Target: phage shock protein E from Chitinophagaceae.

Target sequence: MKTIQEIINSGEAMVIDVRTSSEFSIAHYPDAINIPLDELPKHLDQLKGSNKSIILYCRSGNRSGIGMNFLHQQGLKDVYNGGGLSDMLQYKN

Starting antibody Fv, numbered sequentially along each chain: VH: QVQLVQSGAEVKKPGASVKVSCKVSGYSIKGLFIHWVRQAPGKGLEWMGGFIVILNLTIYAQKFQGRVTMTEDTSTDTAYMELSSLRSEDTAVYYCATPTQPEYDLNGLAPWGQGTLVTVSS VL: QSVVTQPPSVSAAPGQKVTISCSGSSSNSGFKDVSWYQQLPGTAPKLLIYDNNKRPSGIPDRFSGSKSGTSATLGITGLQTGDEADYYCGTADSRRVRPVFGGGTKLTVL

The two are predicted to dock like this:
Amino acid sequence: MKTIQEIINSGEAMVIDVRTSSEFSIAHYPDAINIPLDELPKHLDQLKGSNKSIILYCRSGNRSGIGMNFLHQQGLKDVYNGGGLSDMLQYKN
Amino acid sequence: QVQLVQSGAEVKKPGASVKVSCKVSGYSIKGLFIHWVRQAPGKGLEWMGGFIVILNLTIYAQKFQGRVTMTEDTSTDTAYMELSSLRSEDTAVYYCATPTQPEYDLNGLAPWGQGTLVTVSS
Amino acid sequence: QSVVTQPPSVSAAPGQKVTISCSGSSSNSGFKDVSWYQQLPGTAPKLLIYDNNKRPSGIPDRFSGSKSGTSATLGITGLQTGDEADYYCGTADSRRVRPVFGGGTKLTVL
């Protein structure tokens, strides 16, 4: 099982912030893409086509856990829960 | 304000099924993550699972996998929890609850439904 | 995975302060955003505290919450006989997207 740190170190990760756009505008992980949780279905083709490891994060890990389960149900297996913004910011890159 | 109103008490025999309803008012059920939590007499709170309509996503607690079905009817803003193959140990008050809107965070459940007593006796 | 532990009972006299503890096994496994619920006899649980220390509208400030590491505390000052209830802490398992509840603490007001 890959760790979040290992995935970030690969340089091939897509980091997605599933919080609201308002939350994202205040502060976010560098170079993260904002896709609010309820908008994930609209982006499925883009996510599948990327062939990248996907790290989802939110405020505390709950919304990103929901998003991860949703994407797993849709057949994307290389999807990970990065927890909250504060957790993500503690990883070295 | 969002309110959750549940169906009335039920008495069932072992081996039967029960379907509890939870009607949402004051907000659309489409935007909610509905959780089901039960409480056996004199016991604590036990999470059973939850359902999000807009994602068509259900998450069941492992203990109930295979016996529980959670569904929603968006035309009536009503959630349902059905538990099959009932045993005496399933005697409990069953609650629906939702996280504080709008962010789907699990940092607190409010509101709660009033609870539905299901009694399983032989 | 993580077990959340509460004392089974606490007691205090009216007007006193009481604290109720809630302990998790690991801070990085889901013991992050602690909530507290009051359950009066015969009623549904009522949210008292969310996000470790925040009160919903309508909850008086004599109810307080704090968290340090794998330990959380609900404090109740100015204890009233109407506070006699069961109290549950709740948290989320960040890996599994589920609420996790403590076993509950019965508060008796003497």
């Amino acid at each position: 099982m890959k760790t979040i740190q290992e995935i970030i170190n690969s340089g091939e990760a897509m980091v997605i912030d599933v919080r609201t756009s308002s939350e994202f505008s205040i502060a976010h992980y560098p170079d993260a893409i904002n896709i609010p949780l309820d908008e994930l279905p609209k982006h499925l083709d883009q996510l599948k086509g990327s062939n990248k490891s996907i790290i989802l994060y939110c405020r505390s890990g709950n919304r990103s856990g929901i998003g991860m389960n949703f994407l797993h149900q849709q057949g994307l297996k290389d999807v990970y829960n990065g927890g909250g913004l504060s957790d993500m910011l503690q990883y070295k890159n | 304000q969002v309110q959750l109103v549940q169906s009335g008490a039920e008495v069932k025999k072992p081996g039967a099924s029960v379907k509890v309803s939870c009607k949402v008012s004051g907000y659309s059920i489409k935007g909610l993550f509905i959780h089901w939590v039960r409480q056996a007499p004199g016991k604590g709170l036990e999470w059973m699972g939850g359902f999000i309509v807009i994602l068509n996503l259900t998450i069941y607690a492992q203990k109930f996998q295979g016996r529980v079905t959670m569904t929603e009817d968006t035309s009536t803003d009503t959630a349902y929890m059905e538990l099959s193959s009932l045993r005496s140990e399933d005697t409990a008050v069953y609650y629906c609850a939702t996280p504080t809107q709008p962010e789907y965070d699990l940092n607190g459940l409010a509101p709660w439904g009033q609870g539905t007593l299901v009694t399983v006796s032989s | 995975q993580s077990v959340v532990t509460q004392p089974p009972s606490v007691s205090a006299a009216p007007g006193q302060k009481v604290t109720i503890s809630c302990s998790g096994s690991s801070s990085n496994s889901g013991f992050k955003d602690v909530s507290w619920y009051q359950q009066l006899p015969g009623t549904a649980p009522k949210l008292l505290i969310y996000d470790n220390n925040k009160r919903p509208s309508g909850i008086p400030d004599r109810f307080s919450g704090s968290k340090s590491g794998t330990s959380a505390t609900l404090g109740i000052t100015g204890l009233q006989t109407g506070d006699e209830a069961d109290y549950y802490c709740g948290t989320a398992d960040s890996r599994r997207v589920r609420p996790v509840f403590g076993g509950g603490t019965k508060l008796t007001v003497l």

All structures and effects described here come from computation, and none has been measured by experiment.

## Mutant 1

Incorporating heavy-chain I54V with light-chain K32D, D33E and R96L is predicted to boost affinity. In CDR-L1, the longer Glu33 keeps the salt bridge to target Arg59 and the hydrogen bond to Ser60, while also packing against Ser60 and bonding to Asn62. That reach may help, although the changes are not tested separately.

Light-chain Asp32 trades a salt bridge with target Asp87 for a like-charge pairing, and heavy-chain Asp105 loses its bridge to target Arg59. Heavy-chain Val54 still rests on target Asp38, and light-chain position 96 makes no lasting contact. This mutant becomes the parent.

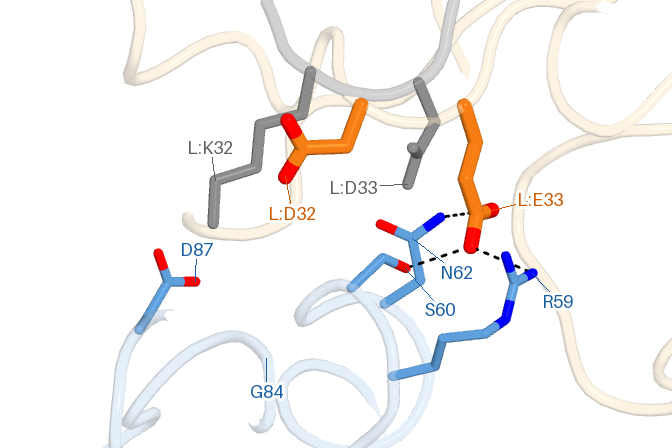
Light-chain D33E and K32D near target Arg59, Ser60, Asn62 and Asp87, with old side chains in gray, new ones in orange and target residues in blue. The close-ups each come from a single predicted structure, whose polar contacts are dashed; the text follows the consensus of the predictions, so the two can differ.

## Mutant 2

For heavy-chain P102I and L106Y, the predicted effect is strongly unfavorable for binding. In the parent's CDR-H3, Pro102 lies against target Arg63, and Leu106 against target Asn62 and Ile66. Ile102 holds no contact, and Tyr106 only grazes target Arg59 and Asn62. Larger side chains seem to fit poorly here, even though heavy-chain Asp105 regains its salt bridge. The parent stays.

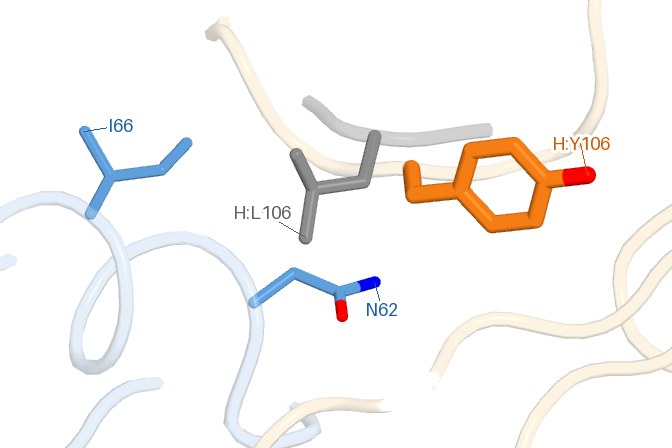
Heavy-chain L106Y beside target Asn62 and Ile66.

## Mutant 3

Following heavy-chain L55S and light-chain V97Q, the binder is expected to hold the target far less tightly. The parent's Leu55 in CDR-H2 covers target Leu37, Pro41 and Phe70, while Val97 in CDR-L3 sits on target Gly65 and Ile66. The mutant cannot be placed reliably, but polar side chains are probably poor partners for these nonpolar patches. Neither change is kept.

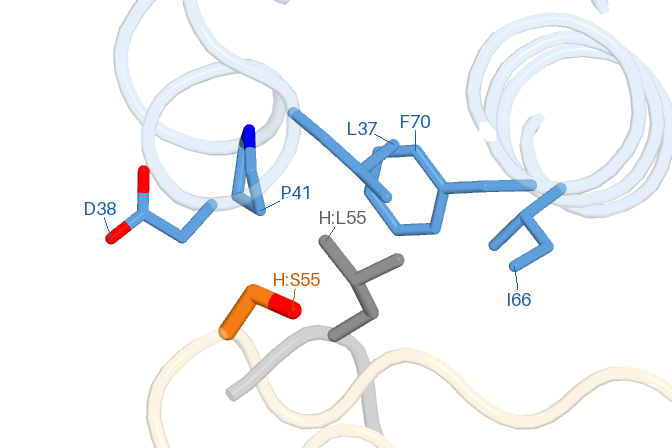
Heavy-chain L55S with target Leu37, Pro41 and Phe70.

## Mutant 4

Incorporating heavy-chain L55M and light-chain V97L is predicted to leave affinity about the same. Met55 covers target Leu37, Pro41 and Phe70 as leucine does. Leu97 keeps target Gly65 and Ile66 and extends to Asn69. Both sites appear to tolerate these hydrophobic replacements, but the pair offers no clear gain and the parent stays.

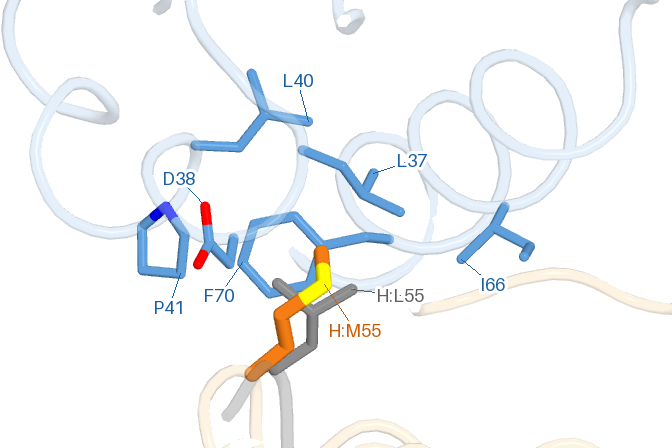
Heavy-chain L55M with target Leu37, Pro41 and Phe70.

## Mutant 5

For heavy-chain Y104F and light-chain S94Y, the computed effect is unfavorable for binding. Phe104 in CDR-H3 still lies on target Leu37 and Asp38, and Tyr94 in CDR-L3 keeps target Gly61 while adding Asn81. The like-charge pairing of light-chain Asp32 also disappears. These contacts do not explain the loss, and both changes are dropped.

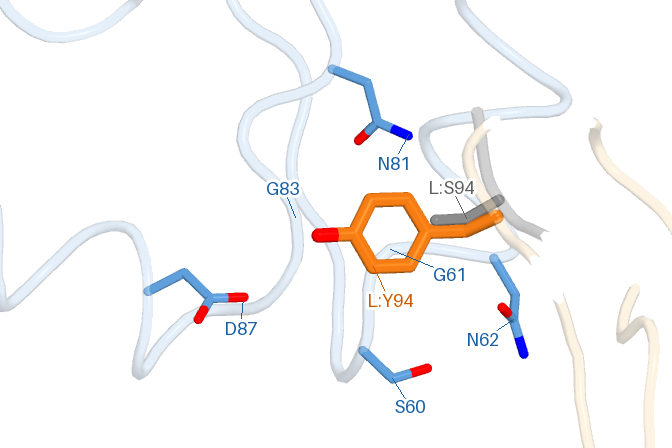
Light-chain S94Y near target Gly61 and Asn81.

## Mutant 6

Following heavy-chain N56D and Y104L with light-chain R98A and P99G, the binder is predicted to bind less tightly. Leu104 leaves the tyrosine's place on target Leu37 and Asp38 and only brushes Arg59. Nearby, heavy-chain Pro102 loses target Arg63, and heavy-chain Asp105 loses its hydrogen bond to target Asn62.

Heavy-chain position 56 stays marginal. Neither light-chain position holds a contact, although replacing proline with glycine could loosen CDR-L3. The parent is retained.

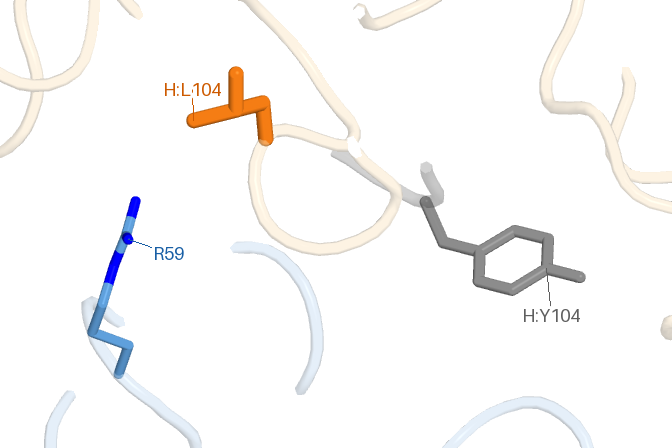
Heavy-chain Y104L near target Arg59, with the parent laid onto the mutant's pose.

## Mutant 7

Incorporating heavy-chain L57F and light-chain D51R is predicted to reduce affinity sharply. Asp51 in CDR-L2 forms a salt bridge with target Arg59, so arginine there puts two positive charges together. Light-chain Glu33 also loses its hydrogen bond to target Ser60. Phe57 in CDR-H2 keeps target Phe70 and Gln73 and adds Asn69, leaving the charge reversal as the likelier cause. Neither change is kept.

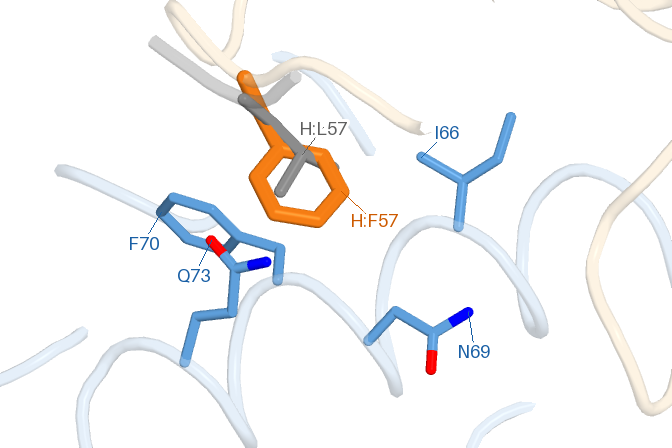
Heavy-chain L57F with target Asn69, Phe70 and Gln73.

## Mutant 8

For heavy-chain N56Y, I59L and P102Y with light-chain V97G, the modelled effect is strongly unfavorable for binding. In the parent, heavy-chain Asn56 and Ile59 only skim the target, whereas Pro102 meets target Arg63 and light-chain Val97 meets target Gly65 and Ile66. No dependable pose emerges for the mutant. Glycine removes a packing side chain and tyrosine may distort CDR-H3, but their shares are unknown. The parent stays.

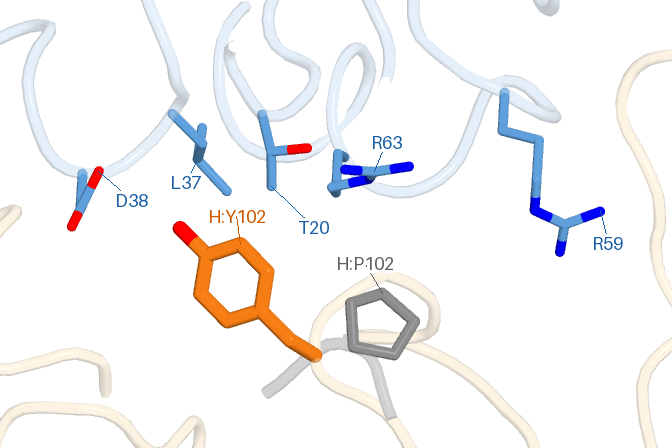
Heavy-chain P102Y with target Asp38, Arg59 and Arg63.

## Mutant 9

Following heavy-chain L57E and light-chain E33K, binding is expected to be far weaker. The parent's Glu33 engages target Arg59, Ser60 and Asn62, and its Leu57 rests on target Phe70 and Gln73. The mutant's placement is uncertain. Lysine would plausibly repel Arg59, while glutamate would bring a charge against the ring of Phe70. Both changes are dropped.

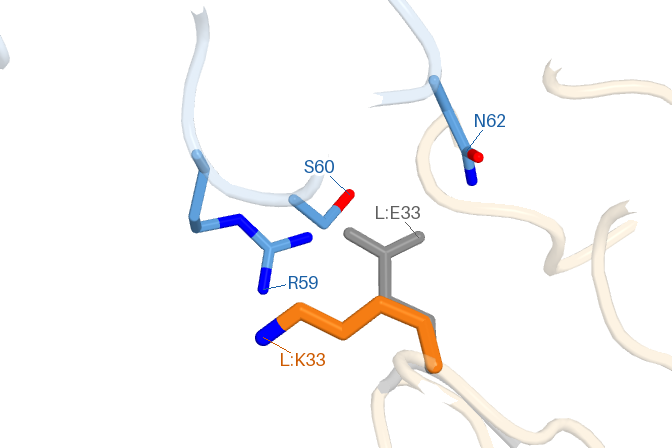
Light-chain E33K laid onto the parent's pose, near target Arg59, Ser60 and Asn62.

## Mutant 10

Incorporating heavy-chain L55I and P102S greatly reduces predicted affinity. Ile55 keeps target Leu37 and Pro41 but exchanges Phe70 for Asp38, and Ser102 hardly reaches target Arg63. Branching nearer the backbone may suit the hydrophobic patch less well, and serine lacks proline's rigidity. A restored salt bridge from heavy-chain Asp105 to target Arg59 does not compensate, so the parent stays.

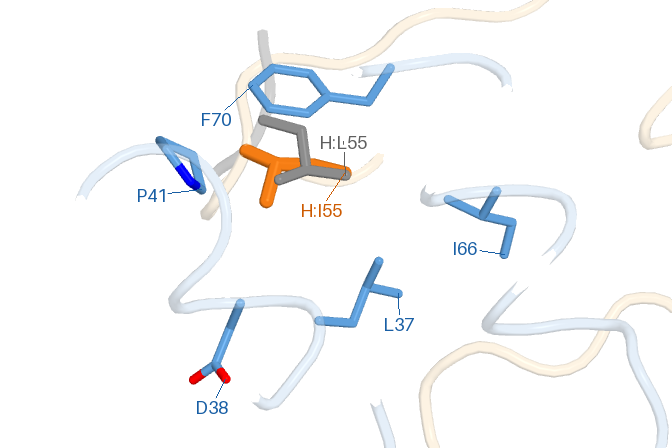
Heavy-chain L55I with target Leu37, Asp38, Pro41 and Phe70.

## Mutant 11

For heavy-chain N107T and light-chain V97L, the predicted effect is favorable for binding. Leu97 again adds target Asn69 to Gly65 and Ile66. Thr107 in CDR-H3 lightly touches target Asn62, where asparagine has no stable contact. Light-chain Asp51 gains packing against target Arg59, while heavy-chain Leu57 and light-chain Ser94 ease off target Phe70 and Gly61, respectively.

V97L is neutral alongside L55M in mutant 4, so either Thr107 helps here or Met55 masks a benefit there. This mutant becomes the parent.

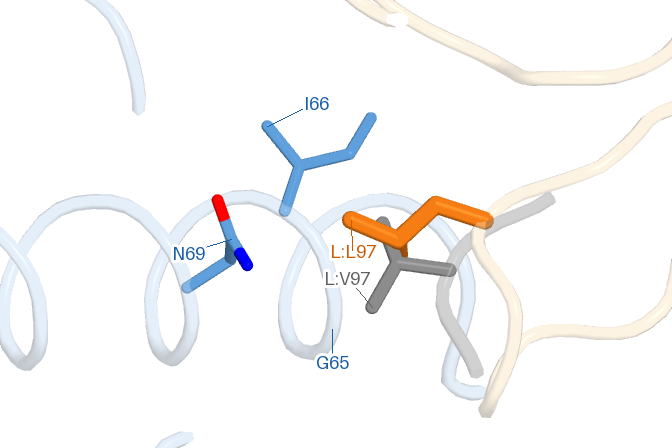
Light-chain V97L with target Gly65, Ile66 and Asn69.

## Mutant 12

Following heavy-chain A110D and light-chain A92G, the binder is predicted to bind more tightly. Position 110 in CDR-H3 has no lasting target contact before or after, and position 92 in CDR-L3 only grazes target Asn62 either way. Light-chain Glu33 even loses its hydrogen bond to that asparagine. The contacts leave the gain unexplained, though an effect on loop shape is possible. Both changes pass into the new parent.

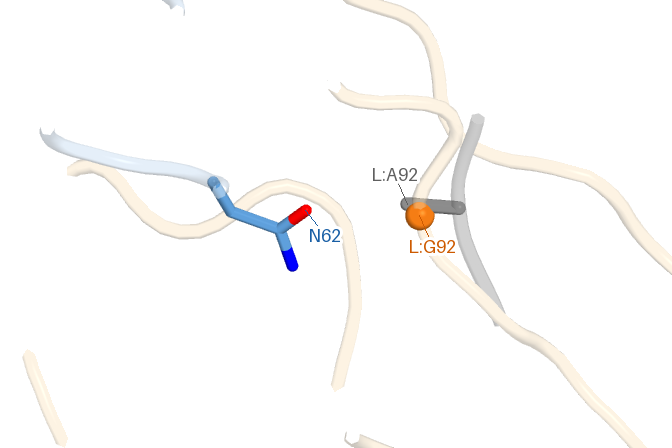
Light-chain A92G near target Asn62.

## Mutant 13

Incorporating heavy-chain F33L and D105N is expected to reduce affinity sharply. In this parent, Phe33 of CDR-H1 presses on target Ile66, and Asp105 of CDR-H3 forms a salt bridge to target Arg59 and a hydrogen bond to Asn62. The mutant has no trustworthy pose. Losing the charge, the aromatic surface or both could be responsible. The parent is retained.

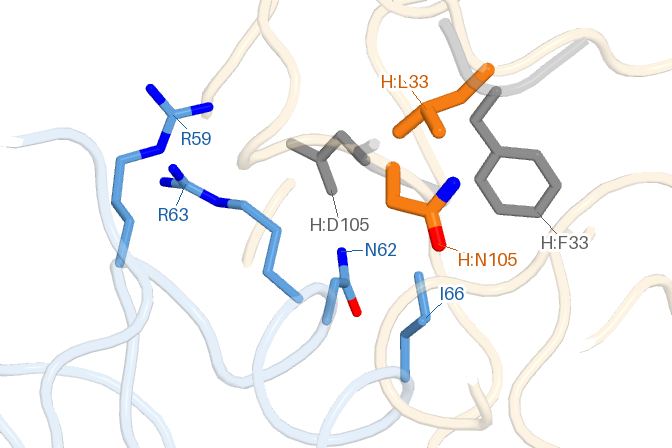
Heavy-chain D105N and F33L laid onto the parent's pose, with target Arg59, Asn62 and Ile66.

## Mutant 14

For heavy-chain F33L, L55H, P102F and L106V, the computed effect is strongly unfavorable for binding. The parent's Phe33 and Leu106 share target Ile66, its Leu55 covers the patch around target Pro41, and its Pro102 meets target Arg63. The new contacts cannot be assigned with confidence, but altering size or polarity at all these sites probably spoils the fit. None of the changes is kept.

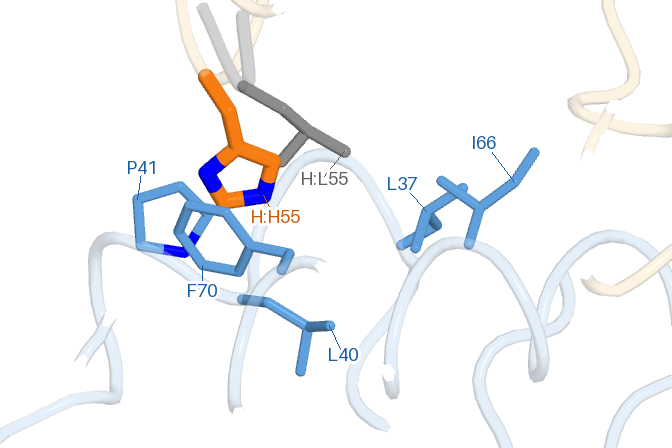
Heavy-chain L55H laid onto the parent's pose, with target Leu37, Pro41 and Phe70.

## Mutant 15

Following heavy-chain Y104L and light-chain S29V, modelled binding is far weaker. This time Leu104 stays on target Leu37 and Asp38, and position 29 holds no contact in either form.

The light-chain contacts shift, however. Phe31 and Asp32 gain interactions with target Ser60, and Asp32 also with target Asn62. Meanwhile Glu33 loses its bond to target Ser60, Asp51 its packing on target Arg59, and Leu97 its contact with target Ile66. Valine may reshape CDR-L1, or leucine may replace the aromatic ring poorly. The parent stays.

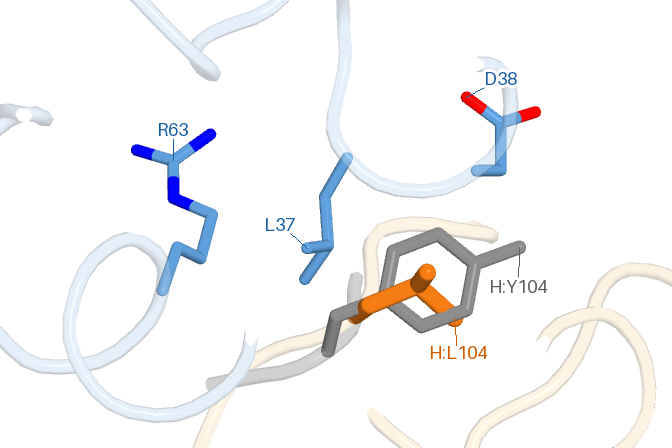
Heavy-chain Y104L with target Leu37, Asp38 and Arg63.

## Mutant 16

Incorporating heavy-chain D105N and L106Q with light-chain D51F and S94T greatly lowers predicted affinity. Both replaced aspartates give up salt bridges to target Arg59, and Gln106 loses leucine's packing on target Asn62 and Ile66. The binder shifts, carrying heavy-chain Tyr104 from target Leu37 and Asp38 to Glu23 and Arg63. Thr94 gains contact with target Gly61 and a backbone hydrogen bond to Asn81, apparently too little to offset the losses. The changes are dropped.

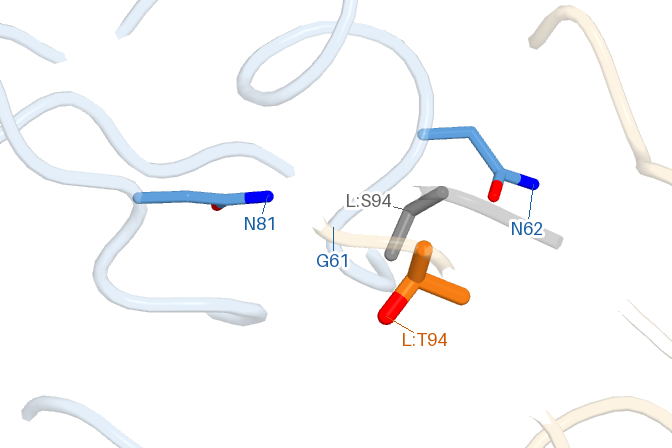
Light-chain S94T with target Gly61, Asn62 and Asn81.

## Mutant 17

For heavy-chain F33Y and L57Y, the predicted effect is strongly unfavorable for binding. Tyr33 stays on target Ile66. Tyr57 improves on leucine's faint contacts, lying against target Ile66 and Asn69 and hydrogen bonding to the latter. Yet heavy-chain Pro102 and Leu106 lose target Arg63 and Ile66, respectively, and heavy-chain Glu103 nears the like-charged target Glu23. The added bulk may unseat CDR-H3. The parent stays.

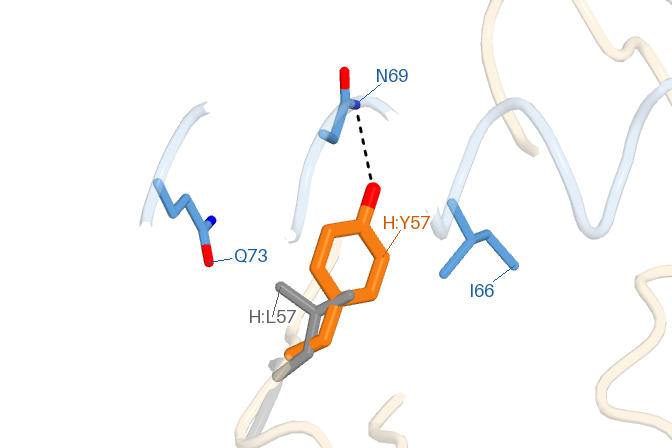
Heavy-chain L57Y with target Ile66, Asn69 and Gln73.

## Final design

The best design is mutant 12, which is predicted to bind far better than the start. It carries heavy-chain I54V, N107T and A110D, and light-chain K32D, D33E, A92G, R96L and V97L.

Final sequence: VH: QVQLVQSGAEVKKPGASVKVSCKVSGYSIKGLFIHWVRQAPGKGLEWMGGFIVVLNLTIYAQKFQGRVTMTEDTSTDTAYMELSSLRSEDTAVYYCATPTQPEYDLTGLDPWGQGTLVTVSS VL: QSVVTQPPSVSAAPGQKVTISCSGSSSNSGFDEVSWYQQLPGTAPKLLIYDNNKRPSGIPDRFSGSKSGTSATLGITGLQTGDEADYYCGTGDSRLLRPVFGGGTKLTVL

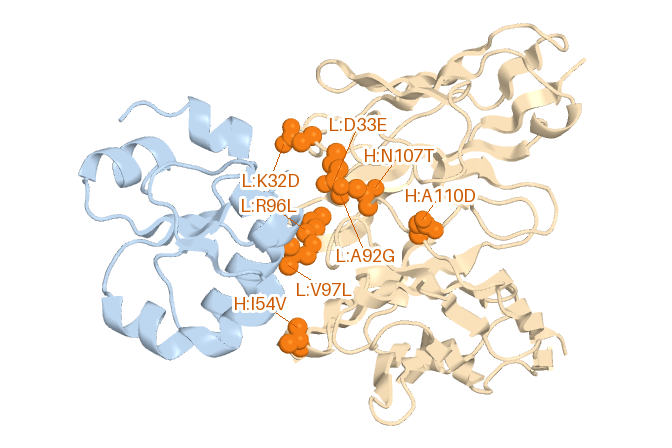
The final complex, with the target in pale blue, the binder in pale orange and side chains that differ from the start as orange spheres.

## What the target wants

Every mutant combines changes, so preferences at single positions are inferences. The predictions favor acidic side chains around target Arg59, supplied by light-chain Glu33 and Asp51 and heavy-chain Asp105. Glu33 also hydrogen bonds to target Ser60, and Asp105 to target Asn62.

They also favor closely fitted hydrophobic packing. Target Ile66 is covered by heavy-chain Phe33, Ile52 and Leu106 and light-chain Leu97. The target's Leu37, Pro41 and Phe70 patch suits leucine at heavy-chain position 55, with methionine apparently tolerated. Heavy-chain Val54 and Tyr104 rest on target Asp38, with the tyrosine also covering Leu37, and heavy-chain Pro102 lies against target Arg63.

The predictions disfavor removing or reversing the charges facing Arg59, putting polar side chains on the nonpolar patches, and replacing heavy-chain Phe33, Pro102, Tyr104 or Leu106. Both mutants with an aromatic residue at heavy-chain position 57 also fare poorly despite gaining local contacts. Added packing appears worthwhile only when the acidic cluster and the fit of CDR-H3 are preserved.